# Designing a minibinder for a MatP N-terminal domain-containing protein

The binder covers a mostly helical patch on its target, a bacterial MatP N-terminal domain-containing protein. The patch mixes aromatic and aliphatic side chains with charged ones, and includes a short loop carrying an arginine and an aspartate.

Target sequence: MKVSNEDAQATAIYLLRAASRPAFWRDVPFDKKLEAVDSLNSIGRSPSELTEWINKYLTAEQINKLGTSIRQRRRRGYGVGKSITISDKAHRILKRLAEVDGCNLSEVIEKRLARAYKNTWDHK

Starting binder, 78 residues: PDEEERGVRRFINRTTGYPEDRRDFLAYFREVYRRFKARYAGSRDPERVRGKLRLALAFFKDDVRQGARKRAAARAAQ

This is the structural model for those sequences.
């Protein structure tokens, strides 16, 4: 399987979620599970590194399931975005603000931090 | 490590009643924990290491559940 630039973020998100599930690693030695997870955490969105990781660690069945998931995400619309790791507390704050504002988490960040972000461009 | 092992003993005891299984699964935990410590020795991010430990324990617990099921099936087939 070859990961495109367009699919890289959706692929990374899918794999991070799947790799956190113990059942994903049935019959894989314990050390290999930890190795794979650490390797995946270091890759980020690199299409070539994701491709290598997938071909190294996934079975053909898992690759097929991944491909189906990515095609389904493409049909629903563009899922291209950046993912970040944040604390549970930060996530709860954003989720509550999104509920209050009537928008998604990305829009909360874009709207409520807009002035702070603009100020970084004005700083000299 | 004694606090992690105490919780693991409770989990193992809930998962199987067979003394041989309890002994084997505890030995497996000790080996897993030794490998875990070796892999993350020298880390300067204790919060990240704690997150890795939670994941490692989840992997261990699934291994124990599957091992207990396999042993129960093997006993029933005799």
């Amino acid at each position: 399987m070859k990961v495109s630039n367009e699919d890289a973020q959706a692929t990374a998100i899918y794999l991070l979620r799947a790799a956190s599930r113990p059942a994903f690693w049935r019959d894989v030695p314990f050390d290999k599970k930890l190795e794979a997870v650490d390797s995946l955490n270091s890759i980020g969105r690199s299409p070539s590194e994701l491709t290598e990781w997938i071909n190294k660690y996934l079975t053909a069945e898992q690759i097929n399931k991944l491909g189906t998931s990515i095609r389904q995400r493409r049909r629903r619309g563009y899922g291209v975005g950046k993912s970040i790791t944040i604390s549970d507390k930060a996530h709860r704050i954003l989720k509550r603000l999104a509920e209050v504002d009537g928008c998604n988490l990305s829009e909360v960040i874009e709207k409520r931090l807009a002035r702070a972000y603009k100020n970084t461009w004005d700083h000299k | 490590p004694d606090e992690e092992e105490r919780g693991v003993r409770r989990f193992i005891n809930r998962t199987t009643g067979y003394p041989e299984d309890r002994r084997d699964f505890l030995a497996y935990f000790r080996e897993v924990y030794r490998r875990f410590k070796a892999r993350y020795a020298g880390s300067r991010d204790p919060e990240r290491v704690r997150g890795k430990l939670r994941l490692a324990l989840a992997f261990f617990k699934d291994d124990v559940r599957q091992g207990a099921r396999k042993r129960a099936a093997a006993r029933a087939a005799q």

All structures and outcomes here come from computed models of the interface, and none is measured.

The starting binder meets the target with its second and third helices. Its Phe59 lies against target Pro22, Trp25, Phe30, Lys33, Leu34 and Val37, while its charged side chains pair with target Arg26, Asp31, Lys33 and Asp38. Each candidate makes one substitution in the working design, the best binder so far, and is compared with it.

## 1. A58M

Is predicted binding to the target enhanced by A58M?

Result: No, it is greatly diminished. Binder Ala58, on the third helix, only grazes target Pro22, and with methionine there the binder has no reliable modelled placement. There may be too little room for a long side chain.

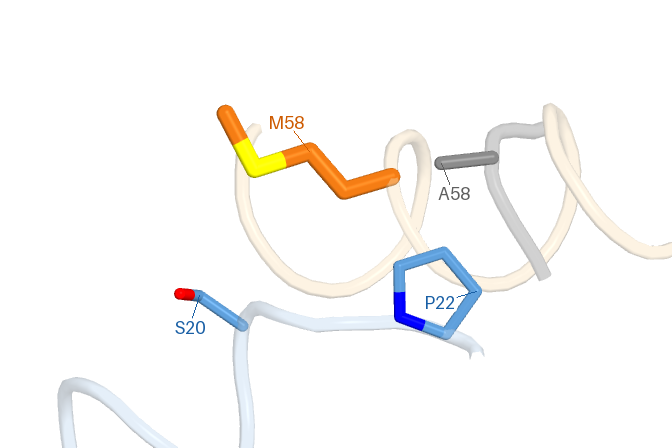
A58M near target Ser20 and Pro22, with the old side chain in gray, the new one in orange and target residues in blue. Here and below, any dashes link polar atoms that lie close in one sampled model; only those that persist from model to model count as bonds in the text.

## 2. R39E

Is R39E expected to be a poorer binder than the working design?

Result: Yes, a far poorer one. Arg39, on the binder's second helix, rests against target Leu34 and Glu35 and forms a salt bridge with Asp38. The glutamate candidate yields no trustworthy complex, plausibly because it puts a negative charge beside an acidic stretch of the target.

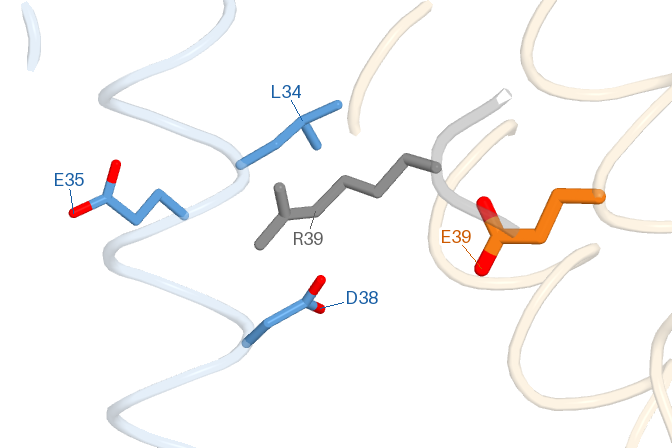
R39E laid onto the earlier design's pose, with target Leu34, Glu35 and Asp38.

## 3. A56T

Would ordering A56T give you a better predicted binder than you have now?

Result: No, a much worse one. Binder Ala56, on the third helix, sits against target Phe30, and with threonine the docking becomes uncertain. A larger, branched side chain with a hydroxyl probably fits poorly in this close hydrophobic contact.

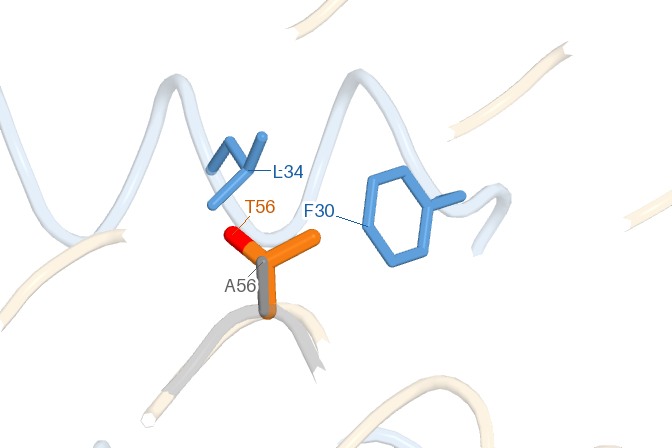
A56T superimposed on the earlier design's pose, with target Phe30 and Leu34.

## 4. Q66I

Is modelled binding tighter or looser after Q66I?

Result: Much looser. Gln66, on the binder's third helix, lies against Arg26 in the target's loop, whereas the isoleucine candidate cannot be placed with confidence. A branched hydrocarbon may be a poor match for this charged loop.

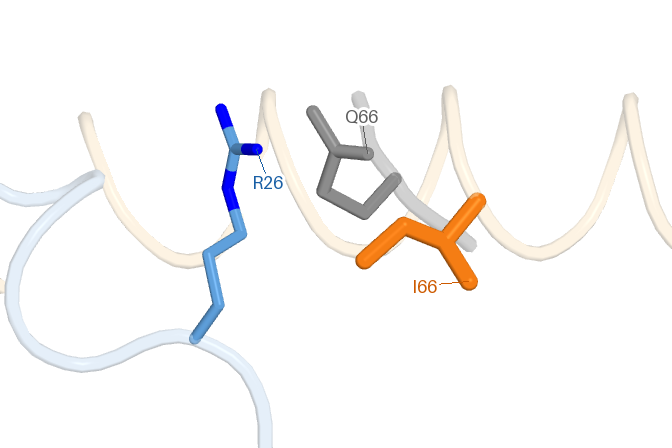
Q66I laid onto the earlier design's pose, with target Arg26.

## 5. V32E

Does V32E enhance computed binding to the target?

Result: No, it diminishes it sharply. Binder Val32, on the second helix, makes a hydrophobic contact with target Phe30. No dependable arrangement emerges with glutamate, likely because burying a charge against that ring is costly.

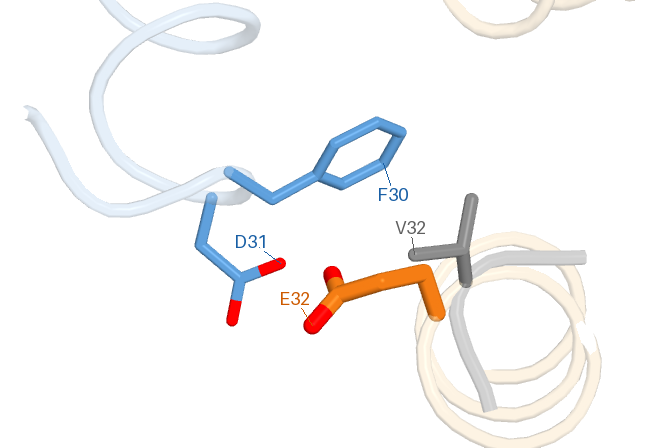
V32E with target Phe30 and Asp31.

## 6. R35P

Is R35P predicted to bind more poorly than the working design?

Result: No, it is predicted to bind better. Arg35, on the binder's second helix, touches target Asp31 and forms a salt bridge with it, while proline makes no lasting target contact. Binder Arg39 also lets go of target Leu34, Glu35 and Asp38. In exchange, binder Tyr33 and Phe36 settle onto target Phe30, and Phe36 reaches Leu34 too.

Proline lacks a backbone hydrogen-bond donor and often bends a helix, so it may reposition this one in favor of aromatic packing. R35P joins the working design.

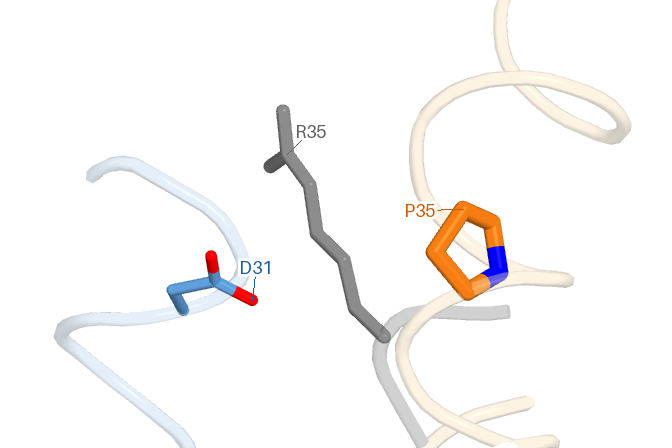
R35P with target Asp31.

## 7. K52N

Should you expect a better binder if you order K52N?

Result: No, a worse one. Lys52, on the binder's third helix, forms a salt bridge with target Asp38. The shorter, neutral asparagine offers a hydrogen bond instead. Binder Phe36 gains contact with target Asp31, but binder Leu55 leaves target Val37. The hydrogen bond seems an inadequate replacement for the charge pair.

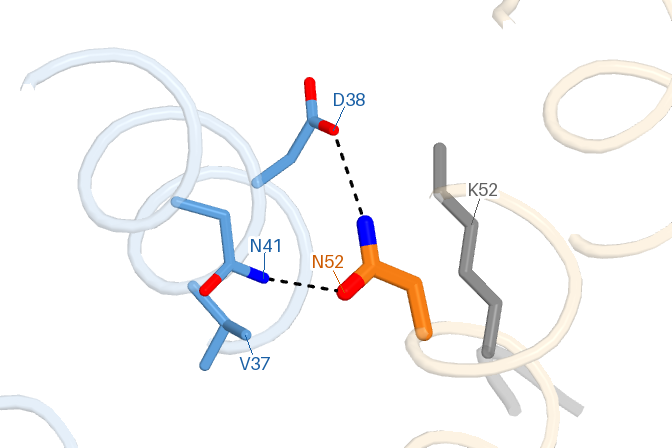
K52N with target Val37, Asp38 and Asn41.

## 8. S43I

Tighter or looser predicted binding after S43I?

Result: Far looser. Position 43 lies in a binder loop, where neither serine nor isoleucine holds a contact with the target. Yet binder Tyr33 loses target Phe30, Phe36 loses Phe30 and Leu34, and binder Arg39 returns to target Leu34, Glu35 and Asp38. This reverses the rearrangement seen with R35P, suggesting that the loop helps position the second helix.

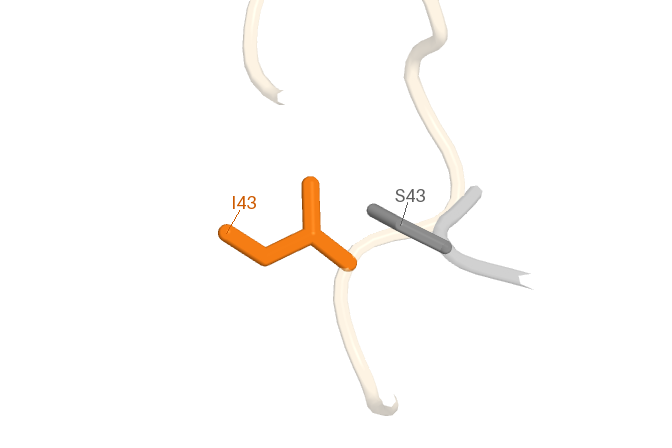
S43I, with no target residue close enough to be drawn.

## 9. Q66H

Is modelled binding enhanced by Q66H?

Result: Yes, it is enhanced. Histidine at binder position 66 keeps glutamine's contact with target Arg26 and adds a hydrogen bond to Asp27. Its ring offers both a flat surface and polar nitrogens, which may explain why it suits this loop when isoleucine does not. Q66H is carried forward alongside R35P.

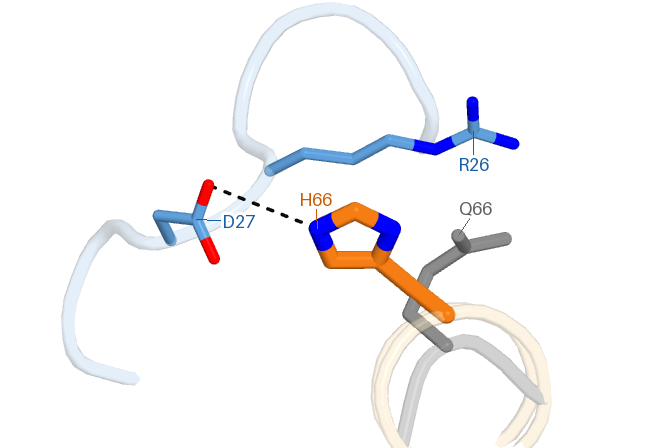
Q66H with target Arg26 and Asp27.

## 10. A56M

Is A56M a poorer predicted binder than the working design?

Result: Yes, a poorer one. Binder Ala56 now rests against target Leu34. Methionine touches both Leu34 and Phe30, and binder Phe36 picks up target Asp31. More contact need not mean a better fit: as with threonine, the added bulk may crowd the interface.

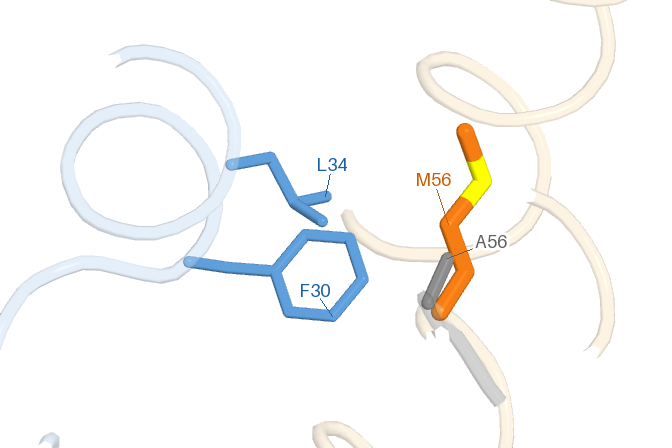
A56M with target Phe30 and Leu34.

## 11. D62E

Would ordering D62E give you a better binder, according to the predictions?

Result: Yes, a better one. Asp62, on the binder's third helix, touches target Pro22 and forms a salt bridge with Arg26. Glutamate keeps both interactions and also reaches target Ala23, although binder Phe59 loses contact with target Phe30. The extra methylene appears to improve packing while preserving the charge. D62E enters the working design.

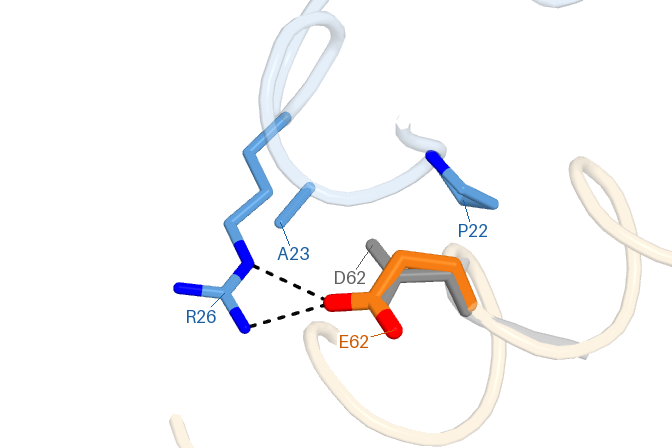
D62E with target Pro22, Ala23 and Arg26.

## 12. F36V

Is computed binding tighter or looser after F36V?

Result: Looser. Phe36, on the binder's second helix, spans target Phe30 and Leu34, but valine reaches only Phe30. Binder Phe59 regains target Phe30, while binder Arg39 loses the salt bridge it makes with target Asp31 in the working design. Valine seems too short to cover the hydrophobic patch.

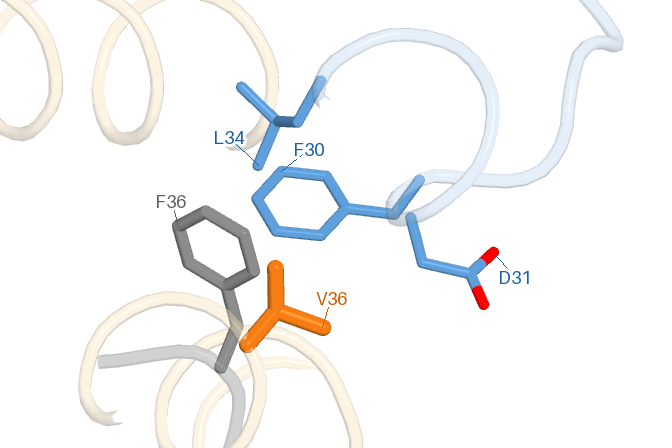
F36V with target Phe30, Asp31 and Leu34.

## 13. L55F

Is L55F expected to enhance binding to the target?

Result: No, it is expected to diminish it. Leu55, on the binder's third helix, lies against target Val37. Phenylalanine keeps that contact and adds target Ser20, but binder Tyr33 comes away from target Phe30. The larger ring may shift the binder enough to disturb packing on its neighboring helix.

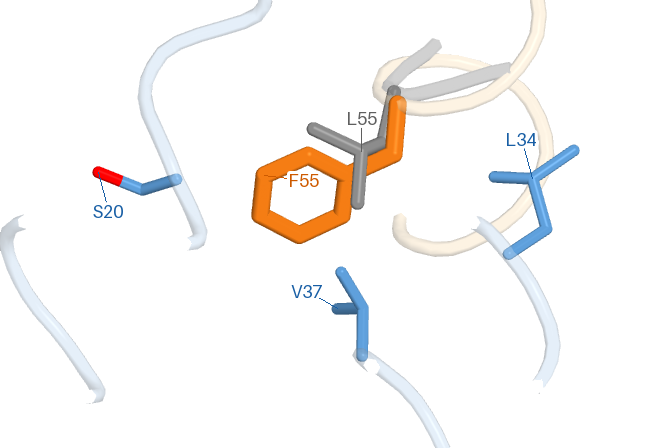
L55F with target Ser20, Leu34 and Val37.

## 14. A56L

In the models, is A56L a poorer binder than the working design?

Result: Yes, a far poorer one. Leucine at binder position 56 touches target Phe30 as well as alanine's partner, Leu34. Binder Phe36 gains target Asp31 and binder Phe59 gains Phe30, but the salt bridge from binder Arg39 to Asp31 breaks. Threonine, methionine and leucine all fare worse than alanine, which points to a size limit.

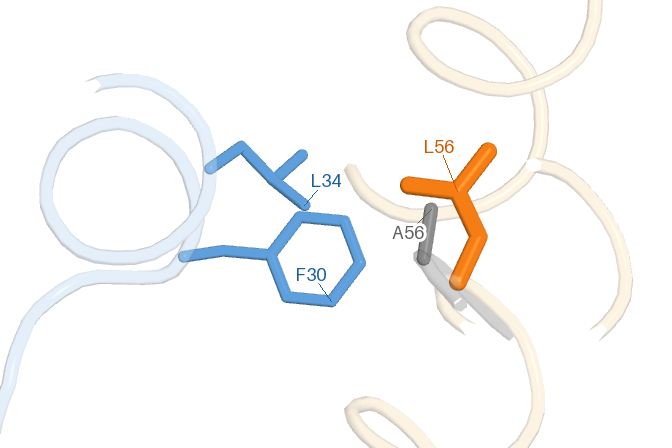
A56L with target Phe30 and Leu34.

## 15. K52N

With Q66H and D62E now in place, would ordering K52N give you a better predicted binder?

Result: No, a much worse one. Binder Lys52 again gives up its salt bridge with target Asp38, and this time asparagine merely brushes target Leu34, Asp38 and Asn41. Binder Phe59 regains target Phe30. The absence of the hydrogen bond seen in candidate 7 may explain the larger setback.

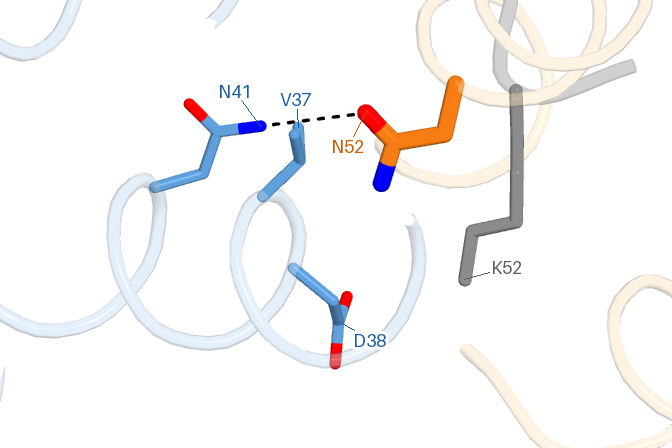
K52N with target Val37, Asp38 and Asn41.

## 16. E62A

Tighter or looser modelled binding after E62A?

Result: Looser. Alanine at binder position 62 still touches target Pro22, but loses glutamate's contact with Ala23 and its salt bridge with Arg26. Taken with the aspartate comparison, this suggests that both reach and negative charge are useful here.

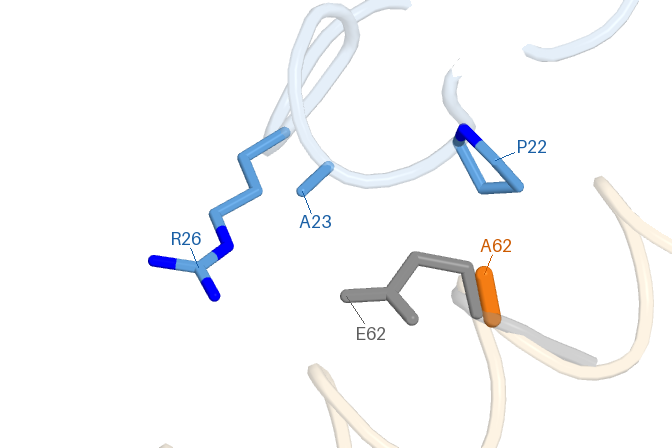
E62A with target Pro22, Ala23 and Arg26.

## 17. F36I

Is predicted binding enhanced by F36I?

Result: No, it is diminished. Isoleucine at binder position 36 keeps target Phe30 but trades Leu34 for Asp31. Binder Tyr40 gains contact with target Leu34 and Asp38, including a hydrogen bond to the latter, while binder Arg39 loses its salt bridge with target Asp31. Like valine, isoleucine apparently cannot stand in for a ring that spans both hydrophobic residues.

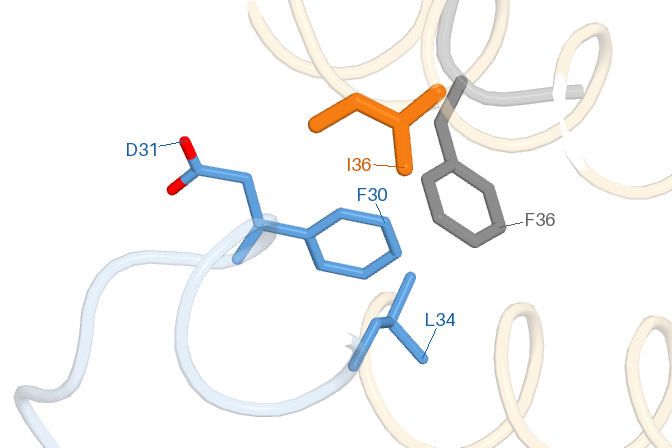
F36I with target Phe30, Asp31 and Leu34.

## What this target wants from a binder

The best design in the series is candidate 11, R35P/D62E/Q66H. It has a confidently modelled interface and is predicted to bind far better than the starting design.

Final sequence: PDEEERGVRRFINRTTGYPEDRRDFLAYFREVYRPFKARYAGSRDPERVRGKLRLALAFFKEDVRHGARKRAAARAAQ

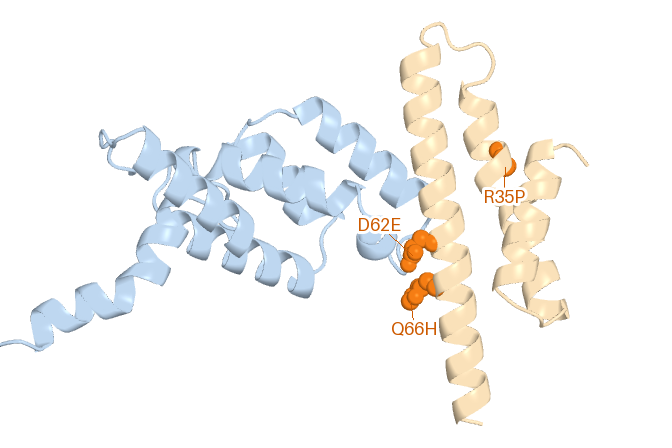
The whole final complex, with the target in pale blue, the binder in pale orange and the R35P/D62E/Q66H side chains as orange spheres.

The predictions favor a hydrophobic center shared between two binder helices. On the second helix, Val32, Tyr33 and Phe36 gather around target Phe30, with the Phe36 ring extending to Leu34. On the third, Phe59 lies against target Pro22, Trp25, Lys33, Leu34 and Val37. Beside it, binder Leu55 meets target Val37, and the small Ala56 fits against target Leu34.

Around that center, they favor complementary charges with enough reach. Binder Arg39, Lys52 and Lys70 pair with target Asp31, Asp38 and Asp27, respectively, while binder Glu62 and Asp63 pair with target Arg26 and Lys33. Binder His66 supplies a polar ring that rests on target Arg26 and hydrogen-bonds to Asp27. Binder Pro35 and Ser43 are preferred despite having no lasting target contact, probably for their effect on how the second helix sits.

On the binder, the predictions argue against extra bulk at 55, 56 or 58, a negative charge at 32 or 39, and removing the charge at 52 or 62. They also disfavor valine or isoleucine in place of the ring at 36, and isoleucine at 43 or 66. Several poorer candidates gain contacts, so weigh any new contact against what happens to the aromatic packing and salt bridges elsewhere.